The target is a lactococcin 972 family bacteriocin from Streptomycetaceae, or possibly one domain of it: MRRPPTARQPALRAATGGGVGGDVGGGTWNYRTTAAGLDGKHCYSNYIHPSKKHSASAVMAGGTDKSIANPDVWAKAVVTAGAACTCNAYWGVY

The starting design is a minibinder of 94 residues: MNYPFPELFDRNGERVILPKNSIVKSMEEKEDGLVIVFVGVEKEIFVPYSIEYHYRFIANLALALENGQISQKDFDKIAMAALAVQDELELKLQ

Predicted structure:
Amino acid sequence: MRRPPTARQPALRAATGGGVGGDVGGGTWNYRTTAAGLDGKHCYSNYIHPSKKHSASAVMAGGTDKSIANPDVWAKAVVTAGAACTCNAYWGVY
Amino acid sequence: MNYPFPELFDRNGERVILPKNSIVKSMEEKEDGLVIVFVGVEKEIFVPYSIEYHYRFIANLALALENGQISQKDFDKIAMAALAVQDELELKLQ
């Protein structure tokens, strides 16, 4: 199976706390972190595109989550790991 | 903080060990899977075209990132390619 890559962009990396979002790839992307108990954090990637199928992915130390959605439906991904881990968030349009 | 040792495998199922500060040499989508080669590492990482293996691979690559075995830049490049392949696999199942 061979395919050209789909369009994707990495998020800015935050060590702790909140994230940012914006208009990217023709859609809206929100990514952030929040506390998960005393020693953990949640890593979020949420993306919506009004006219194309799309995805959101969250990756953090030992965990991966991805959501694929039809146009005008939020794709939401979340993974939880240690508070010191790097939250990696991505969006994609097909 | 030290994270669990990443489980990365070659085509024969044998473990590939990435030294600290490893640098990606090449990445190719082959007919049977994704192949990643690192500078100075004799074994090539192989990820069969399987949703489960791609999830595991990306999660283990994130551990390698936390352990300082690869840069954020190289992690983003590999992760985005693997997520694109994974998107194709998931869309075919939907």
């Amino acid at each position: 199976m061979r395919r050209p890559p789909t369009a994707r962009q990495p998020a800015l990396r935050a060590a702790t706390g909140g994230g940012v979002g914006g208009d990217v790839g023709g859609g809206t992307w929100n990514y952030r972190t929040t506390a998960a108990g005393l020693d953990g954090k949640h890593c979020y990637s949420n993306y919506i595109h009004p006219s194309k199928k799309h995805s959101a992915s969250a990756v953090m130390a030992g965990g991966t989550d991805k959501s694929i959605a039809n146009p005008d439906v939020w794709a939401k991904a979340v993974v939880t790991a240690g508070a010191a881990c790097t939250c990696n968030a991505y969006w994609g349009v097909y | 903080m030290n994270y669990p040792f990443p489980e990365l495998f070659d085509r024969n199922g044998e473990r590939v060990i990435l030294p600290k500060n490893s640098i990606v040499k090449s990445m190719e989508e082959k007919e049977d899977g994704l192949v990643i080669v690192f500078v100075g590492v004799e074994k090539e990482i192989f990820v069969p075209y399987s949703i489960e293996y791609h999830y595991r691979f990306i999660a283990n690559l994130a551990l390698a990132l936390e352990n300082g075995q690869i840069s954020q830049k190289d992690f983003d490049k590999i992760a985005m390619a693997a997520l694109a392949v994974q998107d194709e696999l998931e869309l075919k199942l939907q």

The site spans a set of target strands, which carry S57, V59, T64, K66, N88 and Y90, together with nearby loops and the target's N-terminal segment. The binder meets it mainly with helix 1 and helix 2. Every structure and effect described here is predicted, and none comes from measurement. Each step makes one replacement in the parent sequence, the best design up to that point. Residues belong to the binder unless identified as the target's.

The first step, Y49->P, replaces a loop tyrosine that rests against target M1. The model suggests that this leaves the binder about as potent as the parent sequence. Proline makes no lasting contact with the target, so the contact with target M1 probably contributes little. Y49 stays.

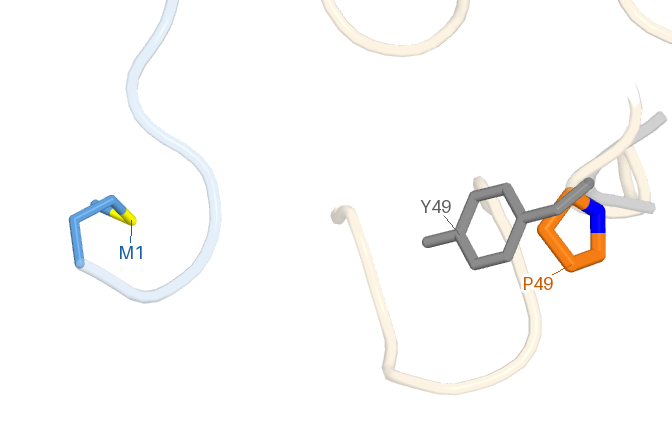
Y49->P is shown beside target M1, with the old side chain in gray, the new one in orange and the target in blue. These views use one predicted model apiece and draw its polar contacts as dashes; the text goes by what most predictions agree on, which may be fewer bonds.

L89->M changes a helix 2 leucine that also touches target M1. When binding is assessed, the variant is predicted to bind about as strongly as the parent sequence. Methionine finds no steady partner, again suggesting that this tip of the target offers little, and the replacement is set aside.

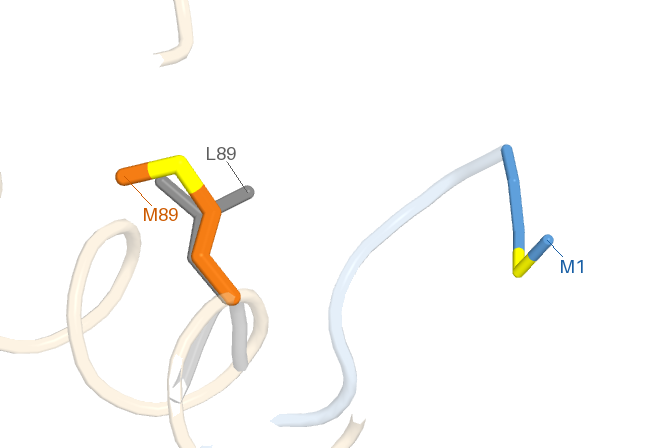
L89->M is shown with target M1.

L83->S alters a helix 2 leucine that lies against target S57 and Y90 while its backbone accepts a hydrogen bond from target K66. Judged against the parent sequence, the variant's predicted hold is much looser. No reliable bound arrangement emerges, so new contacts cannot be described. Serine is probably too small and polar to cover the surface that leucine occupies.

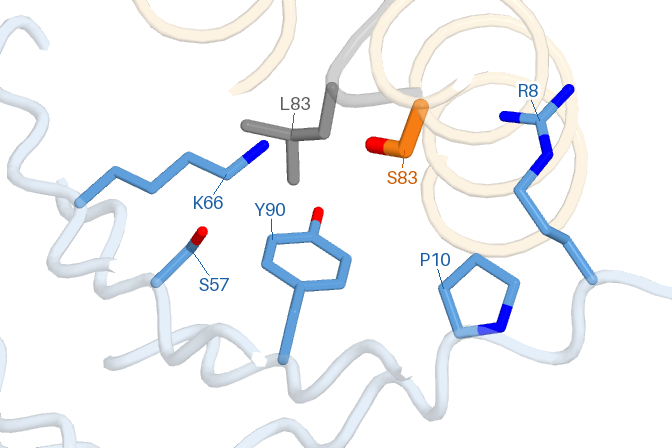
L83->S is shown with target S57, K66 and Y90.

L83->K puts lysine in place of the same leucine over target S57 and Y90. This is expected to render the binder far less potent than the parent sequence. Again the complex cannot be placed with confidence. Lysine has the length that serine lacks, but its positive charge is probably unwelcome near target K66. L83 is retained.

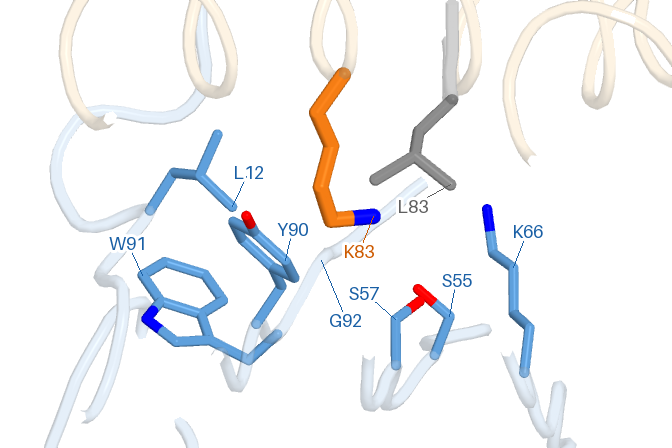
L83->K is shown with target S55, S57, K66 and Y90.

A62->Y enlarges a helix 1 alanine that touches target A61. The variant is computed to bind less strongly than the parent sequence. Tyrosine reaches target M60 and hydrogen-bonds to the backbone of target A61 and T86, but A59 loses its backbone hydrogen bond to target T64, and Y3 leaves target C85. The ring seems to make its contacts at the cost of unseating helix 1, so alanine stays.

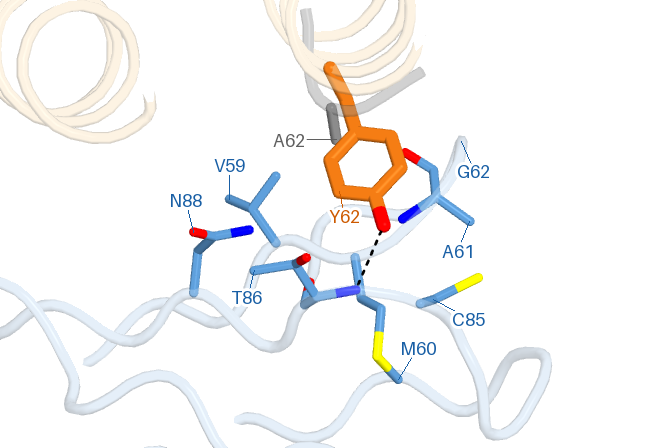
A62->Y is shown with target M60, A61, C85 and T86.

E66->Y replaces a helix 1 glutamate that touches target A61 and C85 and hydrogen-bonds to both the backbone and side chain of target T86. The modelled hold is looser than that of the parent sequence. Tyrosine preserves the packing but not the hydrogen bonds, which suggests that the carboxylate is what suits this loop. The bond from A59 to target T64 also disappears, and E66 is kept.

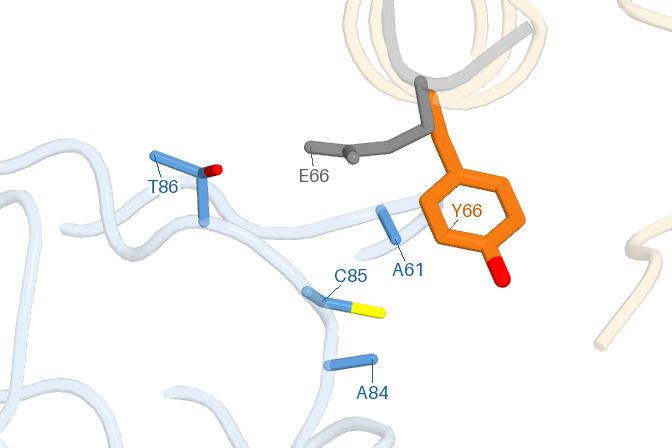
E66->Y is shown with target A61, C85 and T86.

Q72->I changes a helix 2 glutamine that leans on target R13 and hydrogen-bonds to target N88. The replacement is predicted to make the binder less potent than the parent sequence. Isoleucine still meets target R13 but has no polar group to offer target N88. That loss, along with lost contacts at A59, M80 and L91, probably accounts for the result. Q72 remains.

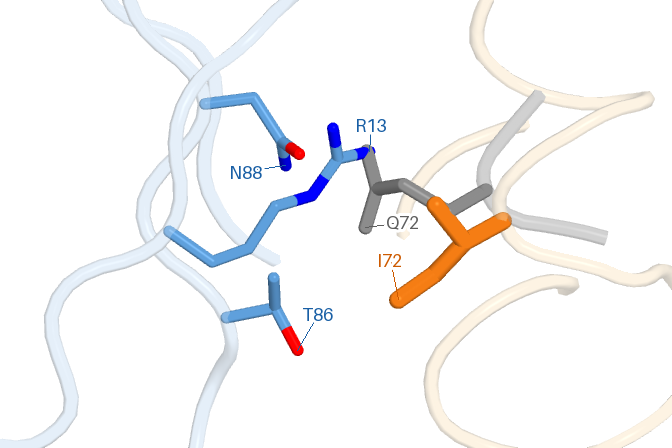
Q72->I is shown with target R13, T86 and N88.

I58->L reshapes a helix 1 side chain that sits against target V59. In the prediction, the variant binds more strongly than the parent sequence. Leucine now contacts target T64, the backbone of Y55 gains a hydrogen bond to that threonine, and A62 meets target M60. Moving the side-chain branch away from the backbone may let the helix settle better against the strands. This variant becomes the parent sequence.

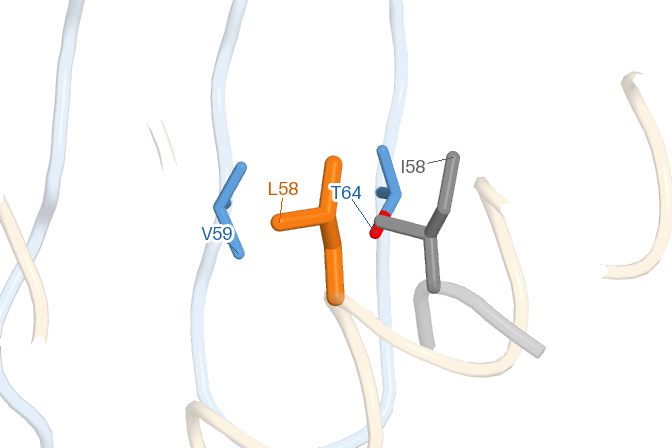
I58->L is shown with target V59 and T64.

D87->N neutralizes a helix 2 aspartate that forms a salt bridge with target K66 and both touches and hydrogen-bonds to target Y94. Against the parent sequence, the computed hold is much looser. Asparagine still touches target Y94 but no longer bonds to it, and the salt bridge becomes an ordinary hydrogen bond. Helix 1 also loses contacts with target G62 and T64. Because the side chains are similar in size, charge is the likely cause, and D87 is kept.

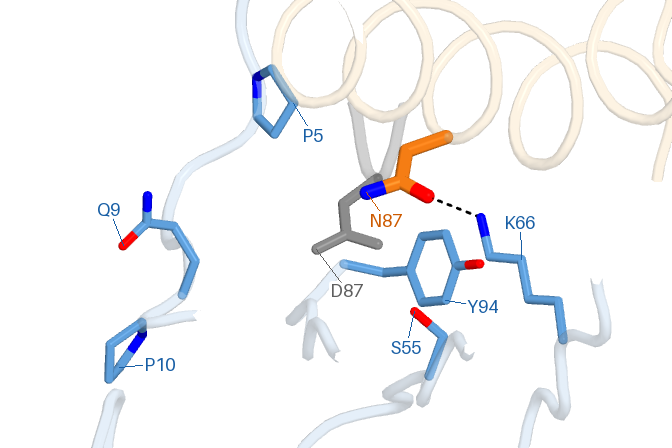
D87->N is shown with target K66 and Y94.

L83->E brings a negative charge to the leucine position over target S57 and Y90. This is expected to leave the binder far less potent than the parent sequence. Glutamate forms salt bridges with target R8 and K66 and a hydrogen bond to target S57, yet it gives up target Y90, and helix 1 loses contacts with target T64. Taken with serine and lysine, this suggests a need for nonpolar bulk that ion pairs cannot meet. Leucine stays.

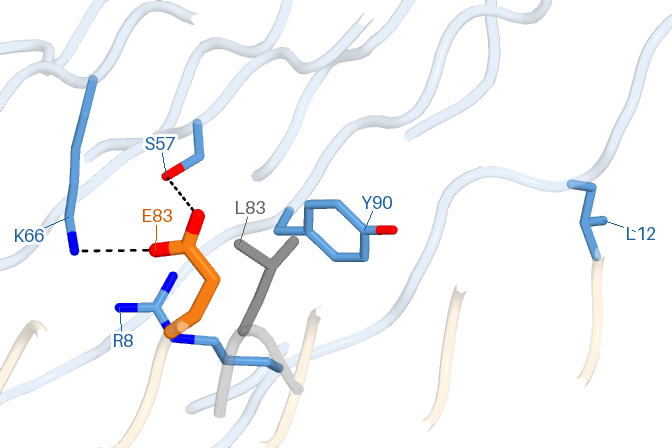
L83->E is shown with target R8, S57, K66 and Y90.

E66->P removes the glutamate that, in the present parent sequence, lies against target C85 and T86 and hydrogen-bonds to the latter. The variant is predicted to bind far less strongly. Proline only grazes target A61, and Y55, L58 and A59 all lose interactions with target T64. Like tyrosine, it fails to bond to target T86, and it probably distorts the helix as well. It is not adopted.

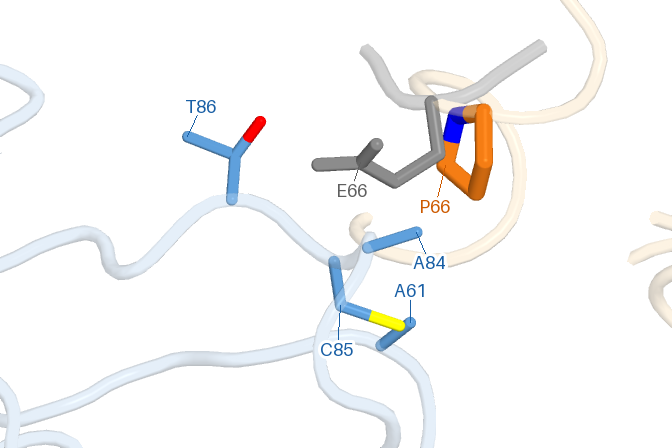
E66->P is shown with target A61, C85 and T86.

F75->Y adds a hydroxyl to a helix 2 ring that rests on target V59 and N88. Compared with the parent sequence, the modelled hold is much looser. Tyrosine keeps target N88 and hydrogen-bonds to target Y90, but it leaves target V59, while helix 1 loses contacts with target G62 and T64. Accommodating the hydroxyl probably pulls the ring off its nonpolar seat. F75 is retained.

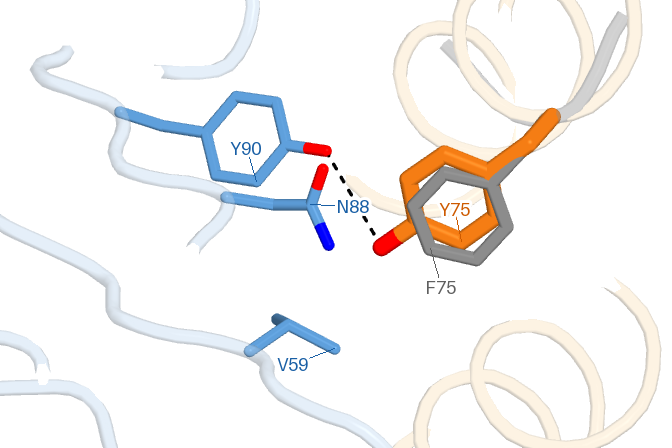
F75->Y is shown with target V59, N88 and Y90, with the old binder laid onto the new pose.

M80->I replaces a helix 2 methionine in contact with target Y90. The binder is predicted to remain about as potent as the parent sequence. Isoleucine keeps that contact and adds target R8 and P10, in a loop that may be too mobile to reward extra packing. The parent sequence is unchanged.

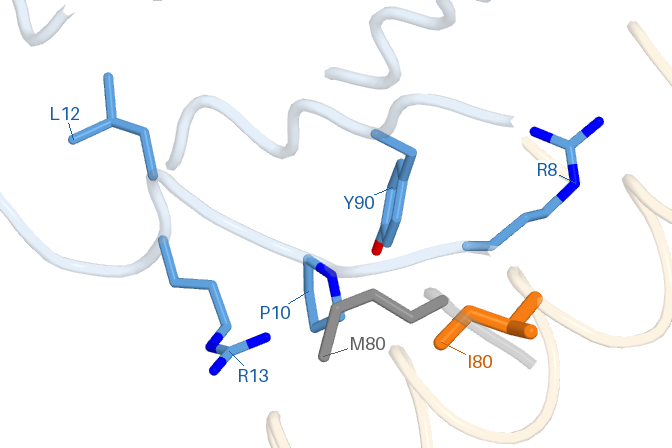
M80->I is shown with target R8, P10 and Y90.

K30->Q removes a charge from the binder's first strand, where lysine has no persistent target contact. The variant is computed to bind about as strongly as the parent sequence. Glutamine makes no steady contact either, as befits a position outside the main interface, and it is not carried forward.

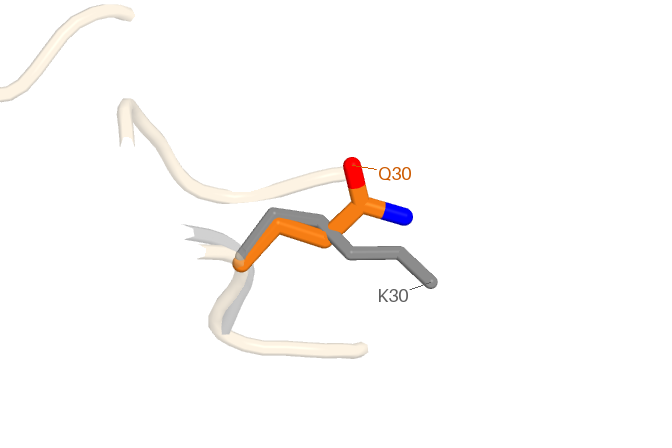
K30->Q is shown with the old binder laid onto the new pose and no target residue near enough to draw.

K30->W puts a large aromatic ring in place of that same unengaged lysine. The predicted hold is neither appreciably firmer nor looser than that of the parent sequence. Tryptophan reaches target M1 and R2, but contact with the extreme N-terminus again appears to count for little. K30 stays.

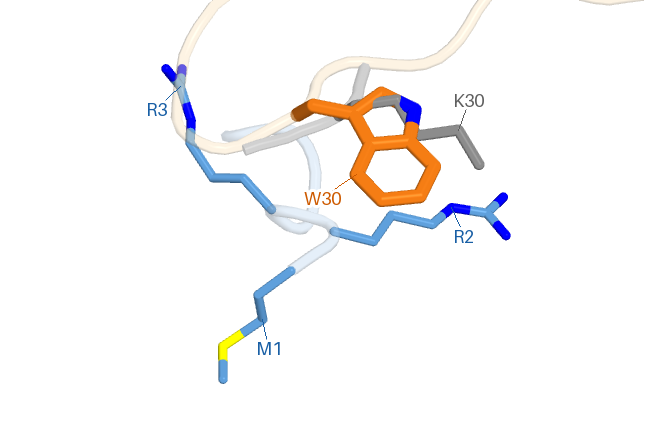
K30->W is shown with target M1, R2 and R3.

A82->S adds a hydroxyl to a helix 2 alanine with no steady partner on the target. This is predicted to render the binder more potent than the parent sequence. Serine does not engage the target either, so its own contacts do not explain the gain. Elsewhere, Y55 gains a hydrogen bond to the backbone of target K66, and L83 and Q86 settle against that lysine, although L83 loses its backbone bond to it. A small shift in helix packing may be responsible. S82 joins L58 in the parent sequence.

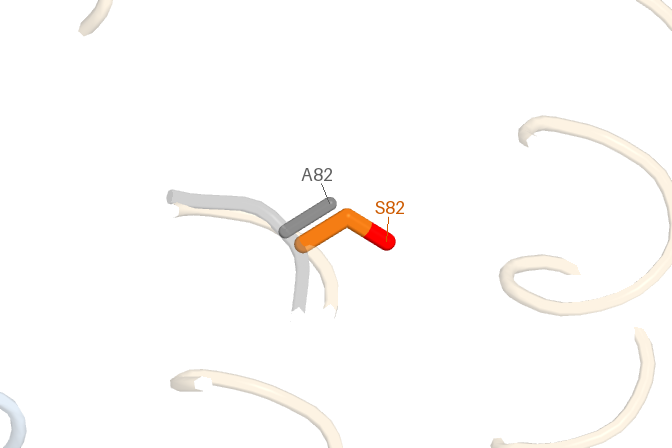
A82->S is shown with no target residue near enough to draw.

Q86->L replaces a helix 2 glutamine that lies alongside target K66. The variant is expected to bind more strongly than the parent sequence. Leucine keeps the contact, and its nonpolar surface may better match the hydrocarbon stem of the lysine. L91 also gains target I68, while Y55 stops packing against target K66 and K92 comes up against the like-charged target R2. The replacement is carried forward.

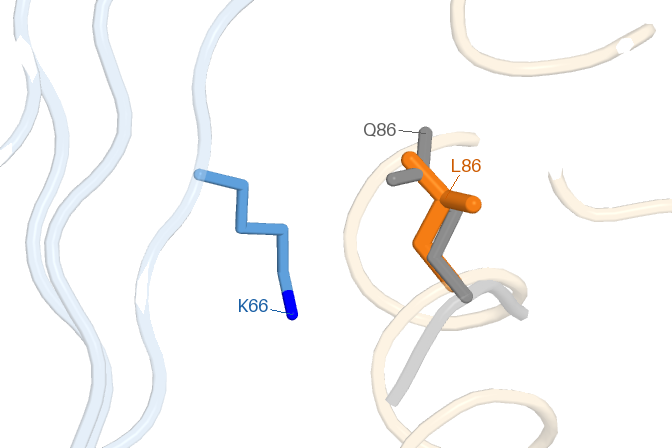
Q86->L is shown with target K66.

E31->D shortens a loop glutamate that just brushes target M1 and R2. Judged against the parent sequence, the computed hold is about the same. Aspartate has no stable contact with the target, but there was probably little to lose. E31 is kept.

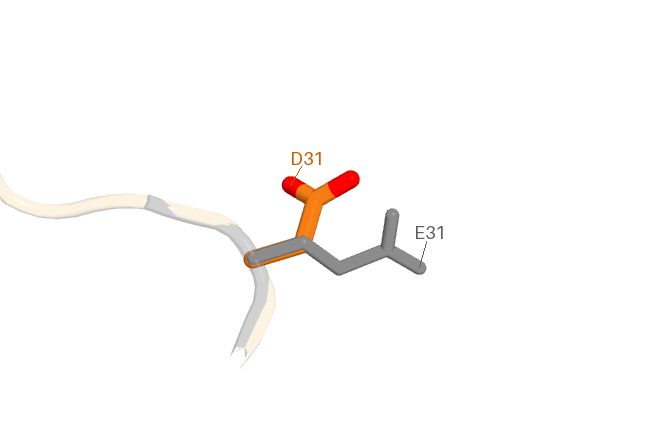
E31->D is shown with the old binder superimposed on the new pose and no target residue in drawing range.

A81->Y enlarges a helix 2 alanine that makes no lasting target contact. The model leaves the binder about as potent as the parent sequence. Even tyrosine finds no partner, which suggests that this position points away from the interface. A81 stays.

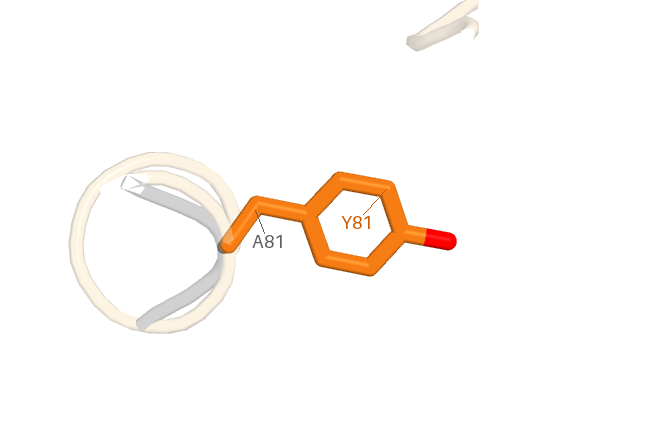
A81->Y is shown with the old binder overlaid on the new pose and no target residue close enough to include.

The best design of the series is I58->L/A82->S/Q86->L. It is predicted to bind much more strongly than the starting design, and its interface is modelled with confidence.

Its sequence is: MNYPFPELFDRNGERVILPKNSIVKSMEEKEDGLVIVFVGVEKEIFVPYSIEYHYRFLANLALALENGQISQKDFDKIAMASLAVLDELELKLQ

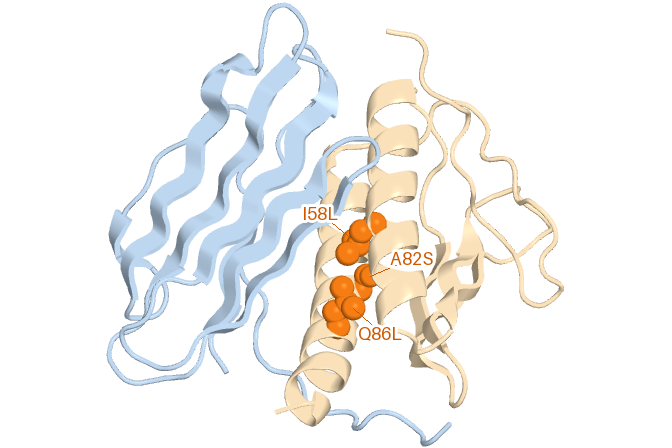
The whole final complex is shown with the target in pale blue, the binder in pale orange and the side chains of I58->L/A82->S/Q86->L as orange spheres.

The predictions favor a binder that covers the target strands with nonpolar side chains and sets specific polar groups around them. On helix 2, this means phenylalanine at 75 over target V59 and leucine at 83 over target S57 and Y90, with glutamine at 72 to hydrogen-bond to target N88. Target K66 is best met by leucine at 86 for packing and a carboxylate at 87 for its charge. Serine at 82 appears to help indirectly.

On helix 1, the predictions favor leucine at 58, a small residue at 62 and glutamate at 66 to bond with target T86. The backbone hydrogen bonds from Y55 and A59 to target T64 are worth preserving, since many of the weaker variants lose one or both. The replacements tried at 30, 31, 49, 80, 81 and 89 make little predicted difference. The changes to avoid are polar or charged residues at 83, a hydroxyl on the ring at 75, loss of the carboxylate at 66 or 87, a nonpolar residue at 72 and a bulky ring at 62, even where they create new contacts of their own.